Biochemist: How does a binder grip a flat row of strands, rich in alanine, edged by glycine loops and dotted with basic side chains? That is the problem on our target, a putative auto-transporter adhesin head GIN domain-containing protein from Alphaproteobacteria.

The target sequence: MRLPVIMIGLGAAMAAGAAHAQSVEIKDAVVRVTVIPEARSDIKVEFLSTHPKLPVQVRQVGDKVVVDGGLNRKIRSCEGDGVRASVHVAGVGSIAYANMPQVVIRTPRDVNLDSGGAVFGTVGKSASLALSNAGCGDWTIANVAGQLKLNEAGSGDTYVGSVGRASLRVAGSGDIKTQAVKGPMDVNMAGSGDVWVGTLEGPLDVKIAGSGDVKVASGRVAAMTVSVAGSGGVVVDGAADSLKARIAGSGDVKVKAVKGAVSKAVLGSGDVVIG

The starting minibinder: MDPVDEYKSKMKRMIELMQAYFRTLDEKKKKVAEEYAKEQGFSDHYKDLMKSLNKMTPEKADENLEEVYEMLN

Structural biologist: Such small side chains leave backbone exposed and offer few deep pockets. The binder meets them with helices 1, 3 and 4. Every structure and outcome here is computed from models of the interface, not measured. Residues numbered above 73 are the target's, and the rest are the binder's.

Biochemist: Does the mutant with R13K, E39K and S52A outperform the starting design?

Structural biologist: Yes, it is predicted to, and it becomes the current lead. In helix 3, S52 hydrogen-bonds to the backbone of target G268, whereas alanine only brushes L267 and G268. Positions 13 and 39 make no lasting contact, while H45 gains packing against A229. The serine's bond seems dispensable, but no single edit can take the credit.

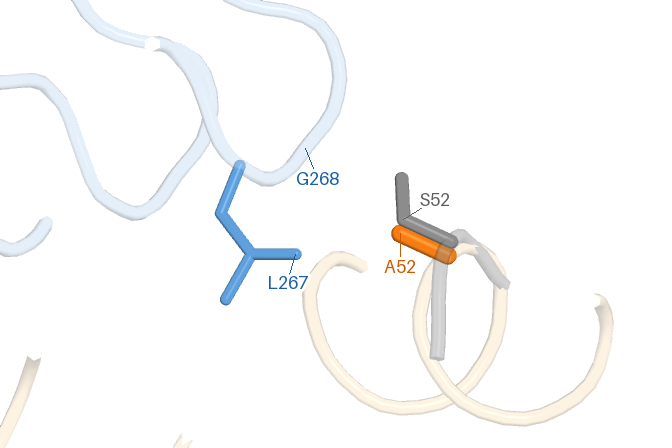
S52A beside target L267 and G268, with the old side chain gray, the new one orange and target residues blue. Here and below, any dashes link polar atoms that lie close in one sampled model; the text counts only contacts that most of the models share.

Biochemist: What is the expected outcome of D2S, V4F and M11P?

Structural biologist: Probably much diminished binding. Both D2 and D5 lose their salt bridges to target R169. F4 touches more of the strands than valine does, but P11 gives up methionine's packing on A209 and A229, and Y7 loses part of its footing. Proline may also distort helix 1.

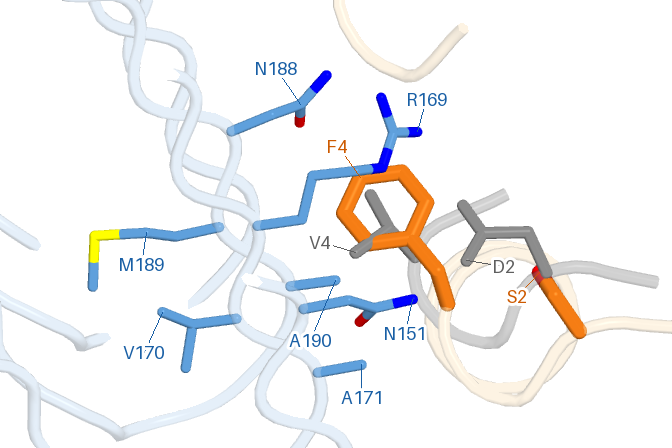
V4F and D2S near target R169, A171, N188 and A190.

Biochemist: Is the mutant with S9N, H45L and D48V a stronger binder than the current lead?

Structural biologist: Yes, stronger in the prediction, so it takes over as the current lead. In helix 3, V48 trades aspartate's hydrogen bonds to target S250 and S269 for packing on G249 and G268. L45 stays against G230, though without histidine's contact to A229, and position 9 remains off the interface. Nonpolar side chains may suit these glycine loops because they cover backbone without the cost of stripping water from a charge.

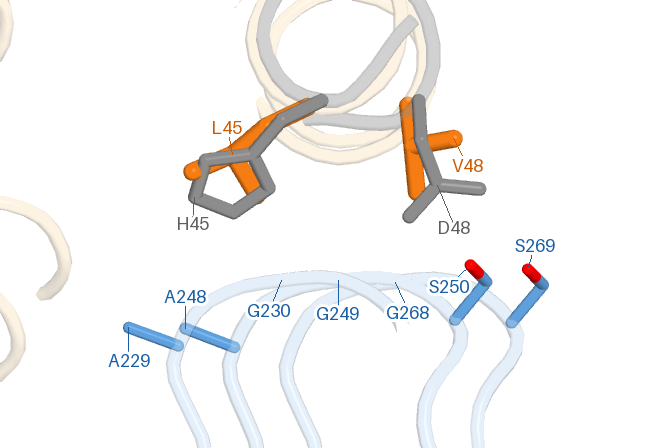
D48V and H45L with target G230, G249, S250, G268 and S269.

Biochemist: With E16L, F42W and T57P, does the binder become less sticky toward the target?

Structural biologist: No, it is modelled as about equally sticky, so the current lead stays. None of these positions holds a contact with the target before or after, which probably explains the tolerance.

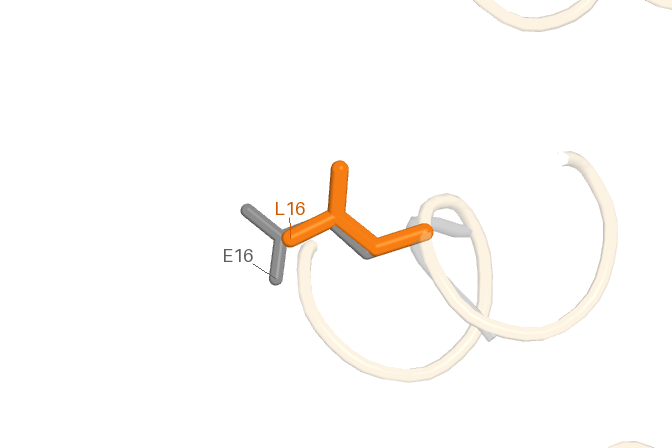
E16L, with no target residue close enough to draw.

Biochemist: Does the mutant with L45N, L49F and L53F outperform the current lead?

Structural biologist: No, it is predicted to underperform badly. All three leucines are in helix 3. N45 only grazes target G230, F49 keeps A248 but loses L267, and F53 loses L267 too. The binder also shifts on the target, suggesting that these leucines together help seat it.

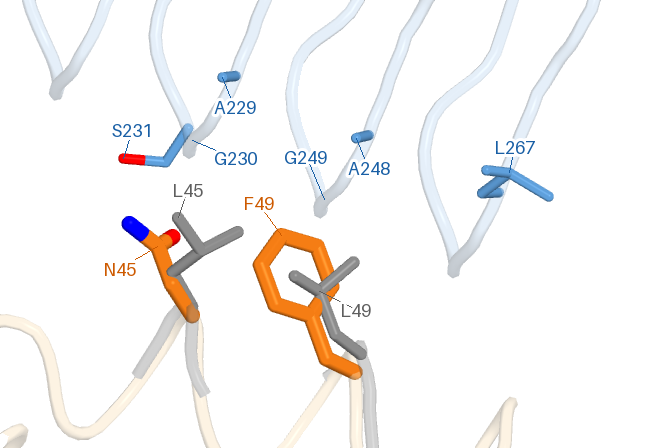
L49F and L45N near target G230, A248 and L267.

Biochemist: What should we expect from V32T, N54T and N64R?

Structural biologist: Probably unchanged binding, and the edits are dropped. Positions 32 and 54 have no regular partner on the target. At 64, in helix 4, arginine skims target L267 just as asparagine does.

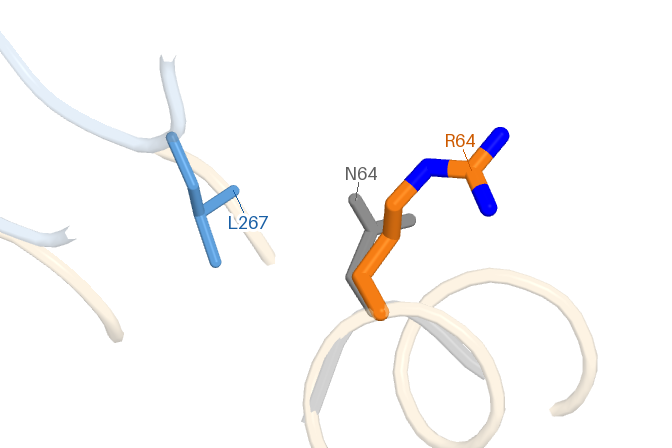
N64R beside target L267.

Biochemist: Do E16L, E59Q and E66Q make a stronger binder than the current lead?

Structural biologist: No, the prediction is about equivalent, so they are not kept. Three negative charges go, but neither the glutamates nor their replacements engage the target.

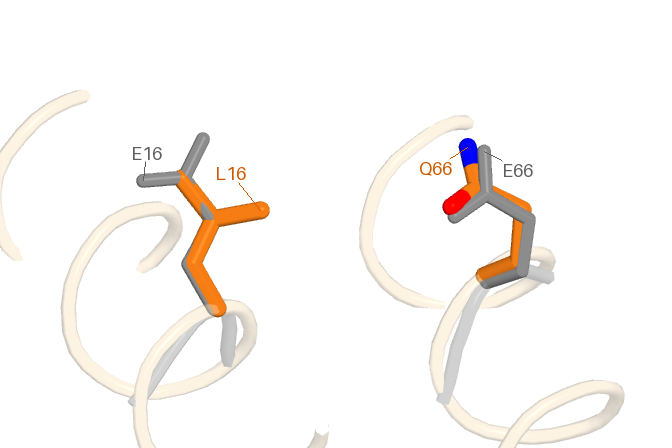
E16L and E66Q, with no target residue near enough to show.

Biochemist: Does combining V32T, E59Q and N64R make the binder less sticky?

Structural biologist: No, its computed stickiness is much the same, and the current lead stands. Positions 32 and 59 again make no lasting contact. This time R64 packs against target L267 and hydrogen-bonds to the backbone of V266. That bond is absent from the other N64R mutant, so it may be marginal.

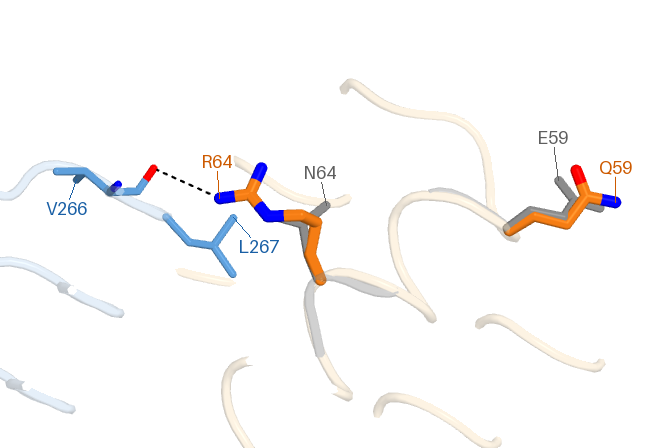
N64R and E59Q, with target V266 and L267.

Biochemist: Does the mutant with K8F, V68A and M71Q outperform the current lead?

Structural biologist: No, it falls far behind in the prediction. In helix 1, F8 adds packing on target A190 and K207 but cannot make lysine's hydrogen bond to N188. In helix 4, A68 hardly reaches A248, which valine covers. M71 spans S227, R246, I247 and A248, while Q71 keeps only R246. Y7 also slips off the glycine loops, so the loss may have several sources.

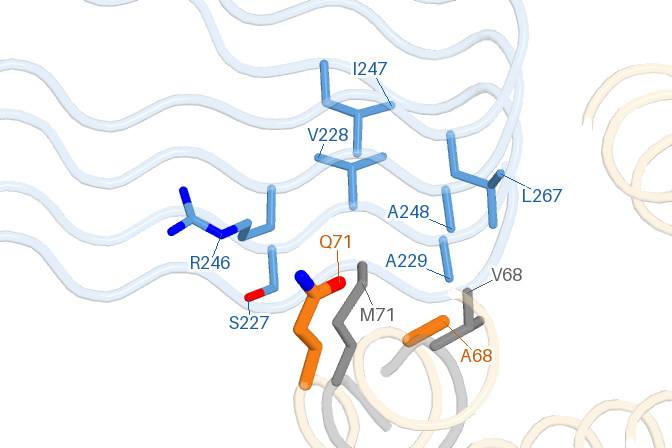
M71Q and V68A near target S227, R246, I247 and A248.

Biochemist: What is the likely outcome of L49Y, N64H and L72V?

Structural biologist: Predicted binding is greatly diminished, and the binder has no reliable placement, so the new contacts cannot be read. In the current lead, L49 lies against target A248 and L267, while N64 and L72 touch only lightly. A bulky ring at 49 is therefore a suspect, though only by inference.

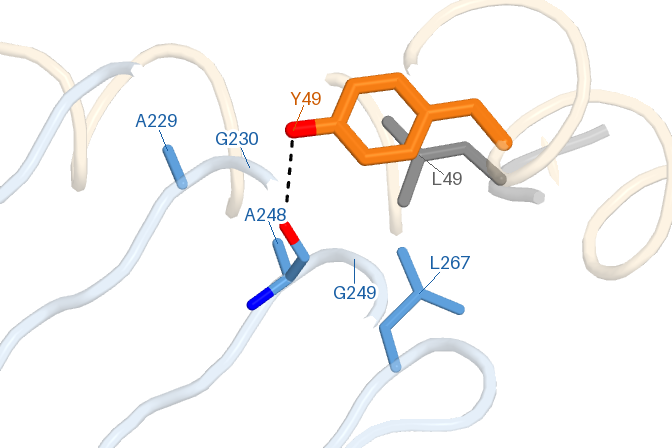
L49Y with target A248, G249 and L267.

Biochemist: Is the mutant with Y7F, K8E and E67D stronger than the current lead?

Structural biologist: No, it is predicted to be weaker. F7 preserves tyrosine's packing on target A190, G191, A209 and G210, and position 67 grazes R246 either way. The clearest loss is at 8, where glutamate gives up the N188 hydrogen bond and most of the A209 contact. That may be the cause, and a new backbone hydrogen bond from N73 to K207 does not appear to compensate.

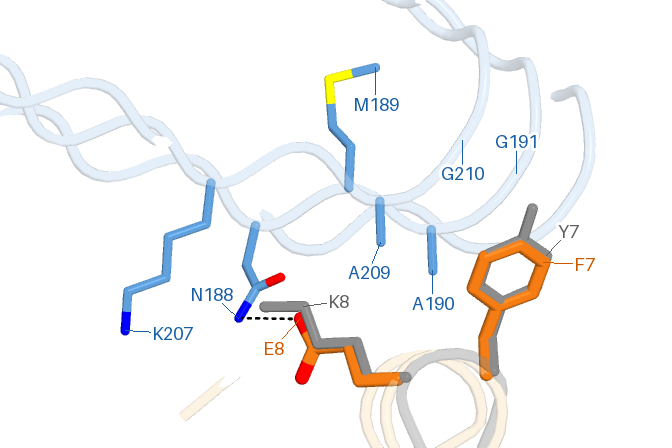
Y7F and K8E near target N188, A190, A209 and G210.

Biochemist: With L49F, E70Y and N73Q, does the binder become less sticky?

Structural biologist: Yes, far less sticky in the model. F49 retains target A248 and L267, position 70 stays clear of the target, and Q73 loses only a faint touch on K207. Those contacts hardly explain the drop. However, M71 loses S227 and I247, so the larger ring may disturb the neighbouring packing.

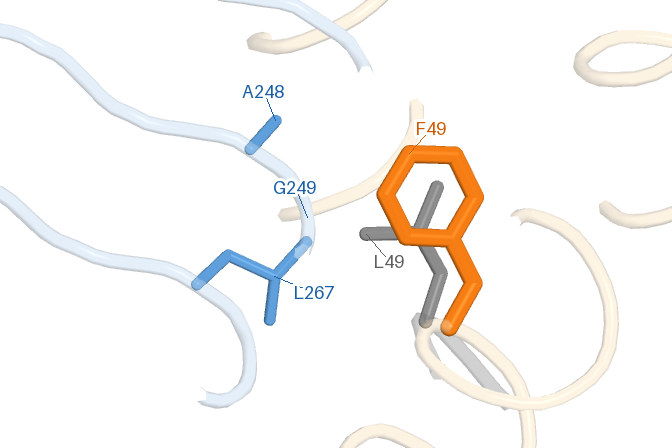
L49F beside target A248, G249 and L267.

Biochemist: Does the mutant with Y7Q, E67L and M71R outperform the current lead?

Structural biologist: No, its predicted binding is far poorer. Q7 keeps only target A190 from the patch that the aromatic ring covers, and L67 loses a light touch on R246. R71 gives up most of methionine's packing and puts positive charge beside R246, which probably repels it. V4 and K8 lose some packing as well.

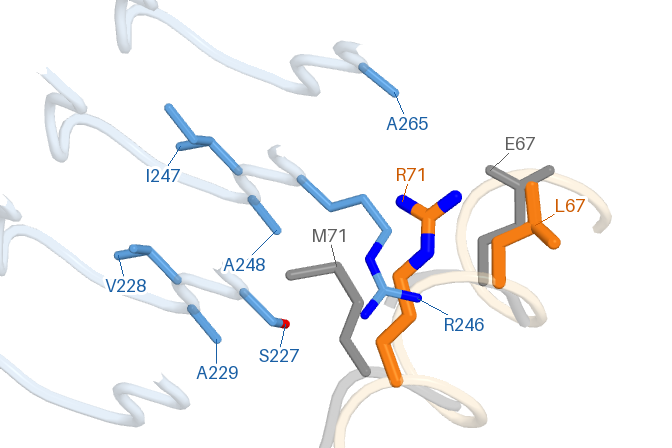
M71R and E67L near target S227, R246, I247 and A248.

Biochemist: What outcome is expected from V4F, E67Y and V68F?

Structural biologist: Probably much diminished binding. Yet F4 adds target N188 and M189 to valine's contacts, Y67 packs against R246, and F68 reaches A229 as well as A248. The contacts do not explain this result, though large rings may prop the helices away from so flat a surface.

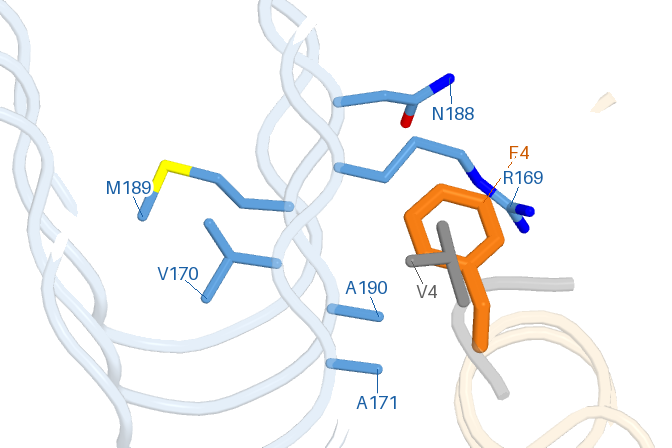
V4F with target R169, A171, N188, M189 and A190.

Biochemist: Which design is best overall?

Structural biologist: The one carrying S9N, R13K, E39K, H45L, D48V and S52A. It is predicted to bind far better than the start, with a confidently modelled interface.

Its sequence: MDPVDEYKNKMKKMIELMQAYFRTLDEKKKKVAEEYAKKQGFSDLYKVLMKALNKMTPEKADENLEEVYEMLN

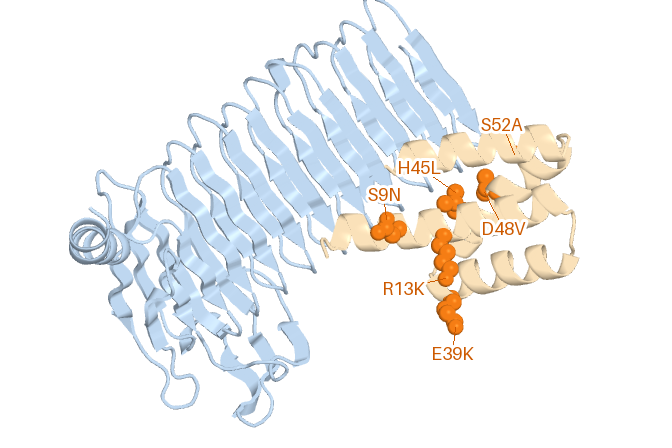
The final complex, with the target pale blue, the binder pale orange and side chains that differ from the start as orange spheres.

Biochemist: So what does this target want from a binder?

Structural biologist: The predictions favor a close nonpolar fit with a few polar anchors, although grouped edits leave each position's share uncertain. Near the N-terminus, that means acidic D2 and D5 for target R169, compact P3 and V4, an aromatic ring at 7 over the A190 and A209 patch, K8 for N188, and M11 against A209. In helix 3, they favor aliphatic L45 and V48 on the glycine loops, with leucines at 49 and 53 against L267. In helix 4, they favor V68 on A248 and a flexible, nonpolar M71 across the strands.

They disfavor mutants with aromatic rings at 4, 49, 53 or 68, proline at 11, loss of lysine at 8, or a polar or positive side chain at 71. Edits confined to positions with little or no target contact change little, and extra contacts alone do not promise better predicted binding.